Target, a YlbF family regulator from Gemmatimonadota: MINEKALELGRLIGQTEDHKALQRAREALDEASEVRAQMQRIEVLSERIEQQVREQKDPPKELTDEYEQLLASIQAHPRYQQVVAAQANFEKLMLKVNEHIVQGMKQGAESPIIIPG

Starting nanobody, numbered sequentially along the chain: QVQLQESGGGLVQAGGSLTLSCAVSGLRLLILNMGWFRQAPGKEREFVAAIELLGGITYYTDSVKGRFTISRDNAKNTVFLQMNSLKPEDTAVYYCAAGLSPKYDPETLEERVLYWGQGTQVTVSS

Predicted structure:
């Protein structure tokens, strides 16, 4: 019963424009070949920086500078900006959903029987 | 130095809710992946949820899908785990985790964690 209602809620959330816009923005960002190349380079740099940190060394400045430059370039990308905006809208929706879940749990604690629809 | 500071743990009745938070300080600009792991008594630490900080894509282990939500604040200094419909099986020490990888990879996620929090106890009673 509770699992069925959770799936129903998930389907409704998935049908919202907020969720659809977020998914479209994420797909558009992933399709940008320049962002994919920058992401691949960041992954390589992250592995090298991680190795330095695990060895308790300061990573070379050149590595961290390139890492930060790539990150700044991705964050300035128009498709990344679209994801940020769409994510903010979806987070607002999920906050409202969570508020109603919490309210429902409070009502359930005061009333021990909920008749399924 | 990057430091992770968890809060929000505690004792709650089954069916209840808790919100965990993890505040990041130090060299935060290099962190691109954050998440939560948990370890129950006598068990191995297990993945719970993660968020890619570029793009905001989230991931969950199957046992928490639909009940737990990972999110971040507007300033991106804090990551949250909203836990609803808690079960006794969710009882564990919950650890905040952070790494530099821009993308989630389930095969390497735990090995790529670079910073761990101290852990916060969540106890769900019947």
């Amino acid at each position: 019963m509770i699992n069925e209602k959770a799936l129903e809620l998930g389907r409704l959330i998935g049908q919202t424009e907020d969720h659809k816009a977020l998914q479209r923005a994420r797909e558009a960002l992933d399709e940008a070949s320049e962002v994919r190349a920058q992401m691949q380079r960041i992954e390589v740099l992250s592995e090298r920086i991680e190795q330095q940190v695990r060895e308790q060394k300061d990573p070379p400045k050149e590595l961290t500078d390139e890492y930060e430059q790539l990150l700044a370039s991705i964050q300035a990308h128009p498709r990344y900006q679209q994801v940020v905006a769409a994510q903010a809208n979806f987070e607002k929706l999920m906050l409202k959903v969570n508020e109603h879940i919490v309210q429902g749990m409070k009502q359930g604690a005061e009333s021990p029987i909920i008749i399924p629809g | 130095q990057v430091q992770l500071q968890e809060s929000g743990g505690g004792l709650v009745q089954a069916g209840g809710s808790l919100t965990l938070s993890c505040a990041v300080s130090g060299l935060r600009l290099l962190i691109l992946n954050m998440g939560w792991f948990r370890q129950a008594p006598g068990k191995e630490r297990e993945f719970v949820a993660a968020i890619e900080l570029l793009g905001g894509i989230t991931y969950y282990t199957d046992s928490v899908k639909g009940r737990f939500t990972i999110s971040r604040d507007n300033a991106k200094n804090t990551v949250f785990l909203q836990m609803n419909s808690l079960k006794p099986e969710d009882t564990a020490v919950y650890y905040c985790a952070a790494g530099l990888s821009p993308k989630y990879d389930p095969e390497t996620l735990e090995e790529r964690v670079l910073y761990w929090g101290q852990g916060t106890q969540v106890t769900v009673s019947s």

The site is mostly helical. Binder CDR1 lies against target Y67, E68 and L71, while CDR2 sets L54 among target M39, L71, I74, Q75 and Y80. CDR3 follows the target from M39 to R54, with binder R112 pairing with target E43, E47 and E50.

Every structure and binding effect here is computed, not measured. Each design makes swaps in the nanobody and is compared with the parent sequence, the best so far.

## Design 1

What follows from L to I at position 30, L to Y at 54, S to D at 101 and V to L at 113?

Prediction: The design underperforms badly in silico, with no reliable pose. Tyrosine may crowd the patch around target M39, and aspartate may repel target E43, the serine's hydrogen-bond partner.

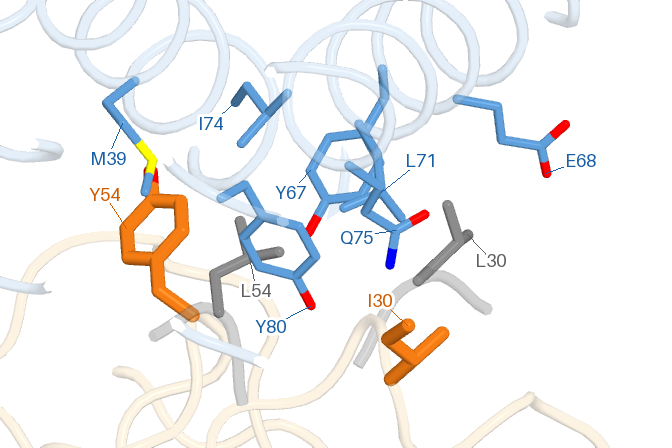
L54Y and L30I laid onto the parent pose near target M39, Y67 and Y80, with old side chains gray, new ones orange and target residues blue. Only one of the repeated predictions is pictured each time, with dashes for its possible hydrogen bonds; only those that persist from model to model count as bonds in the text.

## Design 2

How do L to N at position 53 and L to D at 114 fare?

Prediction: Predicted affinity decreases sharply, and placement becomes uncertain. Binder L53 only grazed the target, but L114 rested on target E50, V53 and R54. Aspartate there plausibly trades hydrophobic contact for repulsion from E50.

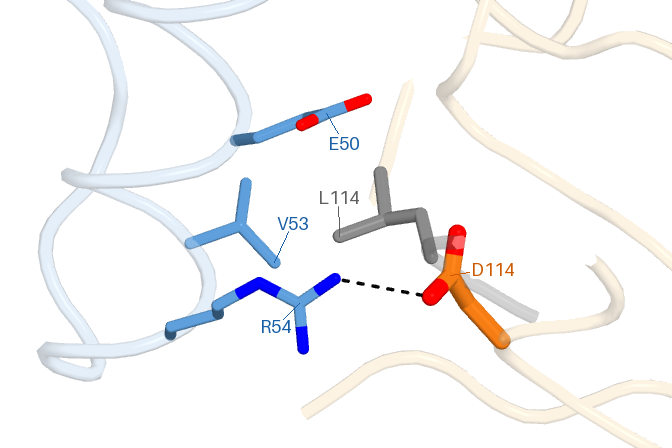
L114D beside target E50, V53 and R54.

## Design 3

What about L to S at position 29 and G to L at 55?

Prediction: This design outperforms in silico and becomes the parent sequence. Binder S29 gains contact with target E68, and L55 packs against target Y80, which glycine scarcely reached. Binder L54 adds a backbone hydrogen bond to Y80. These gains apparently outweigh lost contacts at binder I57 and Y115.

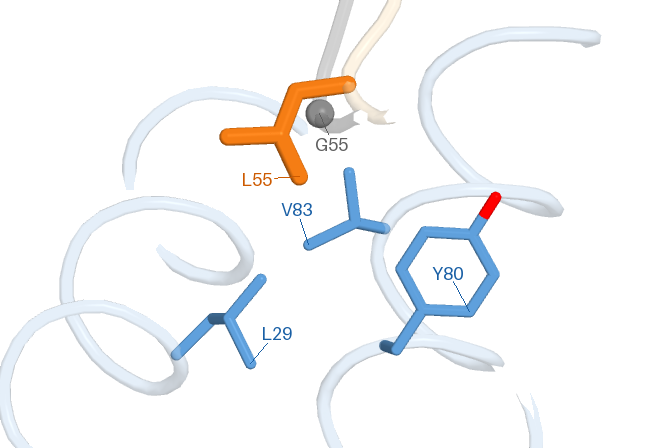
G55L beside target L29, Y80 and V83.

## Design 4

Do R to T at position 28 and L to I at 30 matter?

Prediction: Predicted affinity is essentially unchanged, so the parent stays. Neither residue at 28 holds a steady contact. Isoleucine trades target E68 for T64 while preserving the packing and backbone hydrogen bond to target Y67.

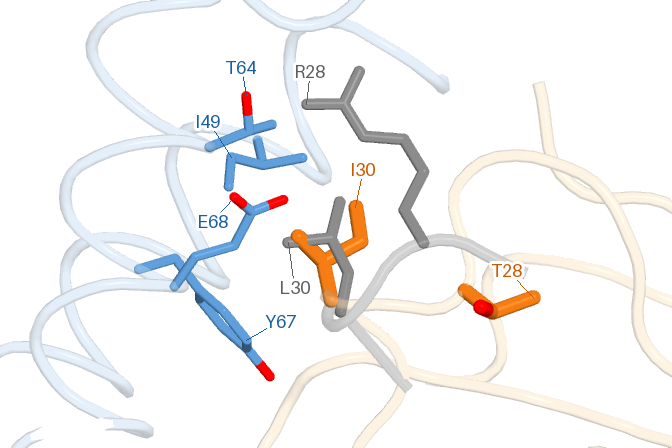
L30I and R28T, with target T64, Y67 and E68.

## Design 5

What comes of L to N at position 54 and S to N at 101?

Prediction: A large decrease in predicted affinity leaves no dependable pose. Polar asparagine probably suits the mostly hydrophobic surroundings of binder L54 poorly, though disturbing the S101 hydrogen bond to target E43 could also contribute.

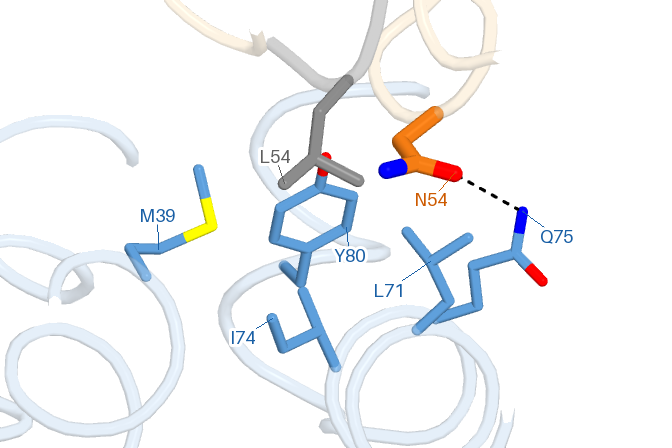
L54N among target M39, I74 and Y80.

## Design 6

And L to E at position 32 with L to H at 54?

Prediction: The design heavily underperforms in silico and cannot be confidently placed. Both leucines covered hydrophobic surface, L32 on target Y67 and L71, and burying polar groups there is likely costly.

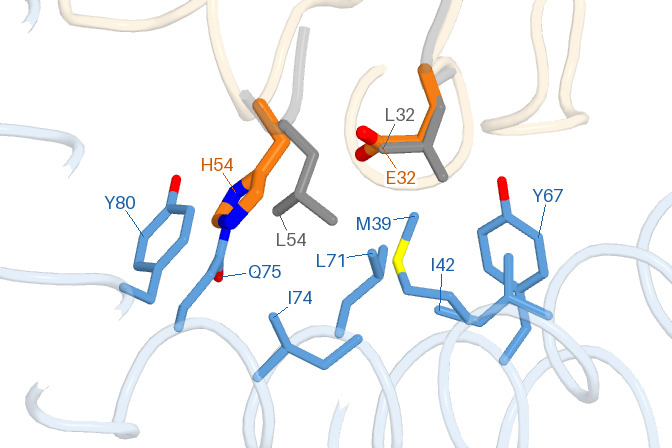
L54H and L32E laid onto the parent pose near target Y67, L71 and Y80.

## Design 7

What happens with L to V at position 32, L to I at 55, R to K at 112 and Y to V at 115?

Prediction: Predicted affinity decreases steeply, without a trustworthy pose. The swaps are mostly conservative, but reshaped side chains may fit target Y67 and Y80 less well. Lysine may also miss arginine's simultaneous bonds to target E43, S46 and E50.

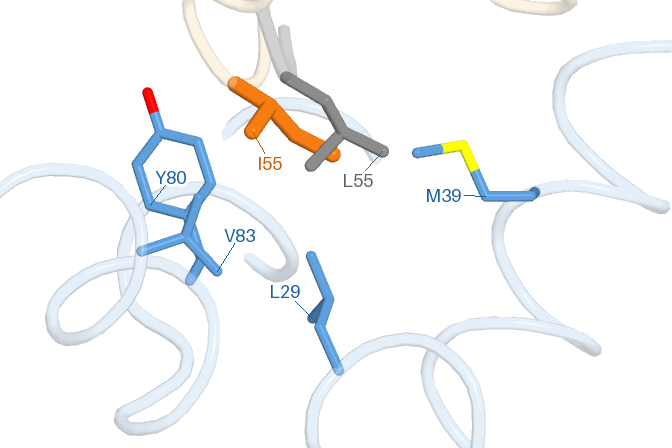
L55I beside target L29, Y80 and V83.

## Design 8

How does the nanobody take L to R at position 54 and S to K at 101?

Prediction: It underperforms by a wide margin in silico, and no convincing pose emerges. Lysine could pair with target E43, but arginine brings charge to the hydrophobic patch that leucine filled, a likely penalty.

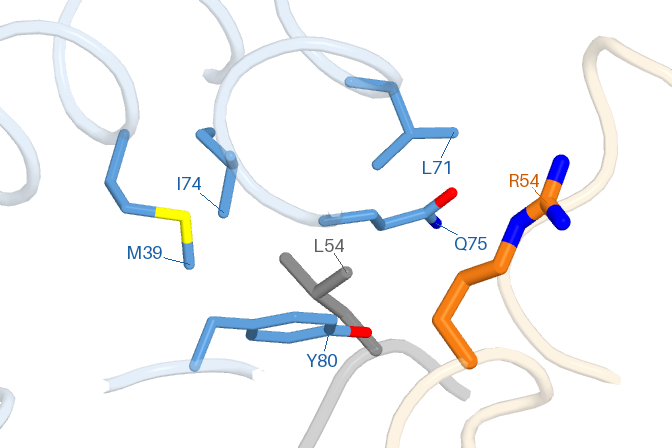
L54R among target M39, I74 and Y80.

## Design 9

What do L to S at position 100 and L to G at 114 do?

Prediction: Predicted affinity decreases. Serine gains a hydrogen bond to target E50 but loses target I49. Glycine gives up packing on target E50 and R54 and only brushes V53. The new bond apparently cannot repay the lost packing.

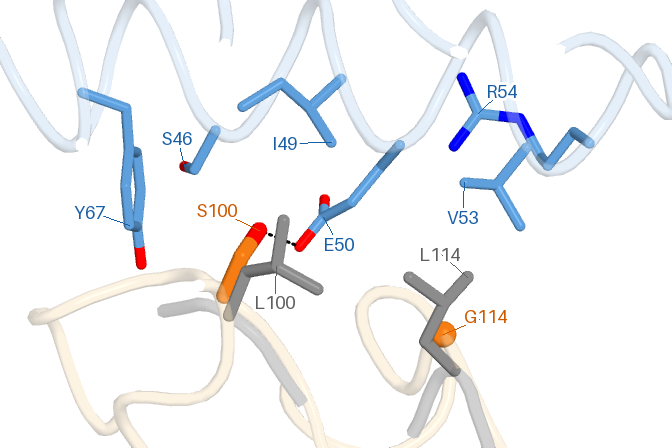
L100S and L114G along target I49, E50 and V53.

## Design 10

Where do S to F at position 29 and L to H at 114 lead?

Prediction: The design strongly underperforms in silico. Phenylalanine extends from target E68 to I49, T64 and Y67, while histidine hydrogen-bonds to target E50 but loses V53 and R54. The pose shifts, and binder L54 stops packing on target Q75 and Y80, so local gains may come at a distant cost.

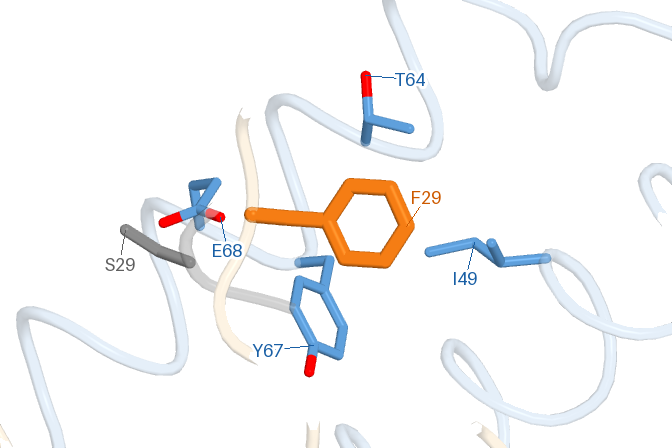
S29F beside target I49, T64, Y67 and E68.

## Design 11

What results from I to L at position 57 and K to Y at 103?

Prediction: Predicted affinity increases, and both swaps enter the parent sequence. Lysine packed only on target E43, whereas tyrosine's broad ring also covers target M39. That seems the likelier source of the gain, since binder L57 merely skims target R26.

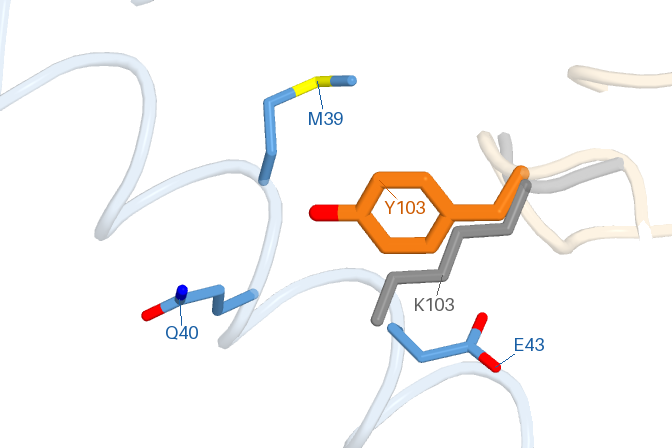
K103Y beside target M39, Q40 and E43.

## Design 12

How about L to V at position 54 and L to Y at 57?

Prediction: This pair underperforms in silico. Tyrosine gains packing on target R26, but the shorter valine keeps only target M39, losing I74 and Y80. Binder L55 loses Y80 too, suggesting that position 54 needs leucine's shape as well as its hydrophobicity.

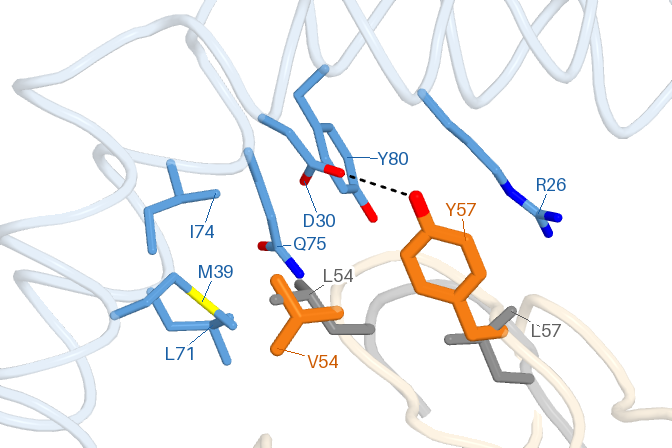
L54V and L57Y, with target R26, M39, I74 and Y80.

## Design 13

What follows L to F at position 30, L to Y at 57, S to K at 101 and P to S at 102?

Prediction: Predicted affinity decreases greatly. Phenylalanine trades target E68 for I49, and tyrosine packs on target R26. Lysine forms a salt bridge with target E43, but binder R112 loses its own. Serine abandons proline's contacts with target M39, I42 and E43, perhaps loosening CDR3.

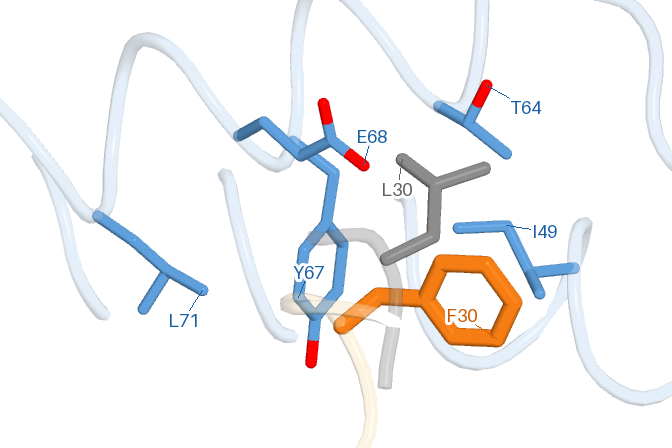
L30F beside target I49, T64 and Y67.

## Design 14

What about S to K at position 29, L to Q at 100, S to R at 101 and Y to V at 103?

Prediction: The design severely underperforms in silico, with its pose unresolved. Both serines hydrogen-bonded to target glutamates, while L100 and Y103 covered target I49 and M39. Positive charge apparently cannot compensate for disturbing these fits.

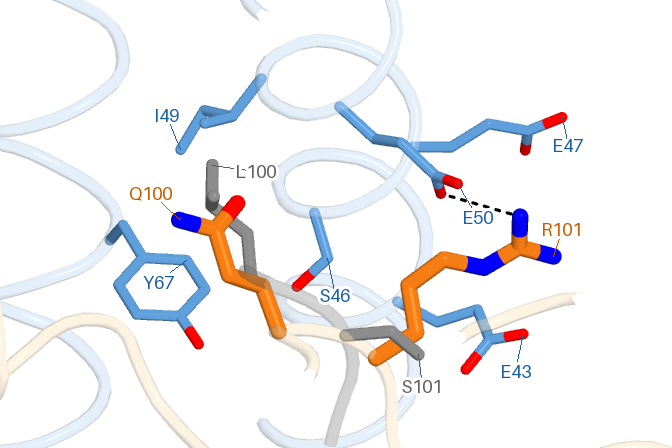
L100Q and S101R near target E43, I49 and Y67.

## Design 15

How do L to I at position 30, L to N at 32, P to I at 102 and E to D at 111 combine?

Prediction: Predicted affinity decreases markedly. Binder I30 holds target Y67 and D111 gains a backbone hydrogen bond to target R54, but N32 barely reaches Y67 and L71. Binder I102 loses target E43, while L54 and Y103 lose target M39. Thinner hydrophobic packing is a plausible cause.

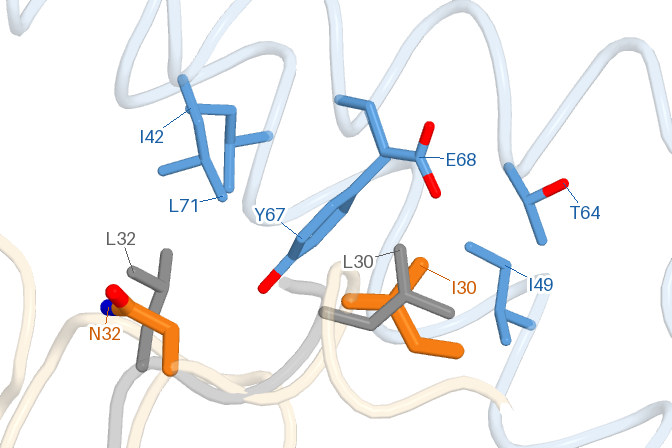
L30I and L32N beside target T64, Y67 and L71.

## Design 16

What is the effect of L to M at position 30, Y to I at 103, R to K at 112 and L to V at 114?

Prediction: The design underperforms substantially in silico. Methionine preserves leucine's contacts, so the cost probably lies in CDR3. Isoleucine loses target M39, and valine loses target R54. Lysine bridges target E43 and E47 but drops arginine's bonds to S46 and E50.

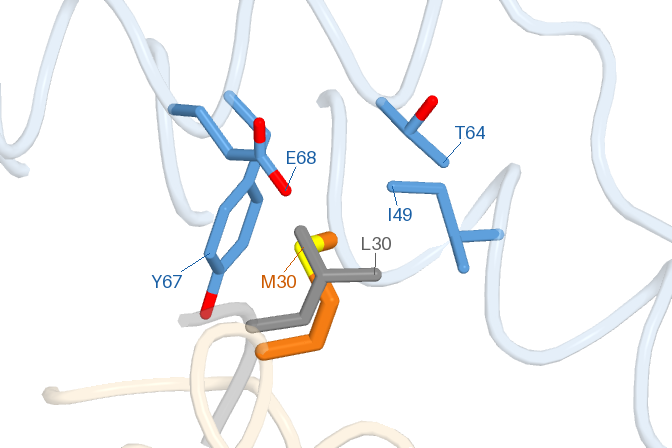
L30M beside target T64, Y67 and E68.

## Design 17

What happens with L to I at position 30, G to L at 56, L to D at 57 and Y to V at 104?

Prediction: Predicted affinity increases, making this the parent sequence. Aspartate forms a salt bridge with target R26, which leucine hardly touched. Binder I30 keeps target Y67 but sheds T64 and E68, L56 grazes target Q87, and position 104 still lacks steady contact. The charge pair is the likeliest contributor, though no design isolates it.

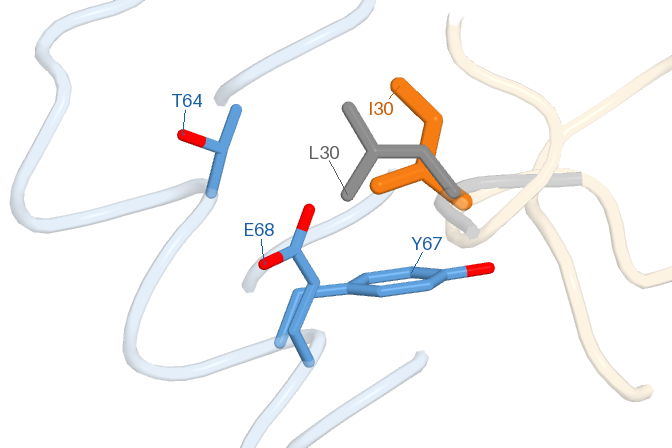
L30I beside target T64, Y67 and E68.

## What the target wants

Design 17 is the best overall. It carries the swaps from designs 3 and 11 and far outperforms the start in silico, with a confidently modelled interface.

Final sequence: QVQLQESGGGLVQAGGSLTLSCAVSGLRSIILNMGWFRQAPGKEREFVAAIELLLLDTYYTDSVKGRFTISRDNAKNTVFLQMNSLKPEDTAVYYCAAGLSPYVDPETLEERVLYWGQGTQVTVSS

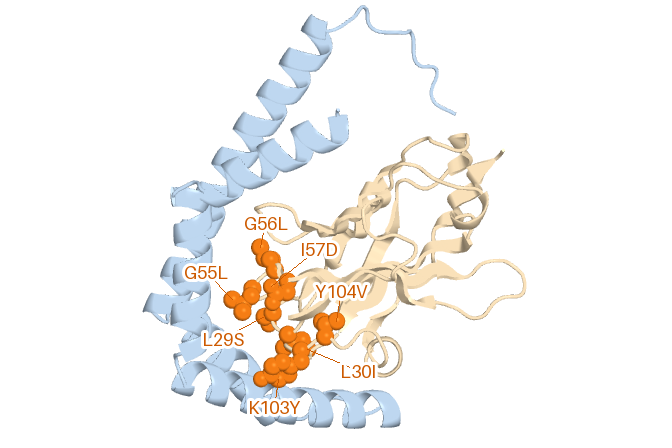
The final complex, with the target pale blue, the binder pale orange and side chains differing from the start as orange spheres.

The predictions favor hydrophobic side chains of the right shape: binder L54 and L55 around target Y80, leucine or isoleucine at 30 with L32 and L100 around target Y67, P102 and Y103 over target M39, and L114 on target V53. Around these, they favor matched polar partners: binder S29 for target E68, S101 for E43, R112 for E43, S46 and E50, and D57 for R26.

They disfavor polar or shorter replacements for the leucines at 32, 54, 100 and 114, and new contacts that displace established ones. Every design altering L54, S101, R112 or L114 underperforms in silico, although each also carries other swaps, so these preferences remain inferences.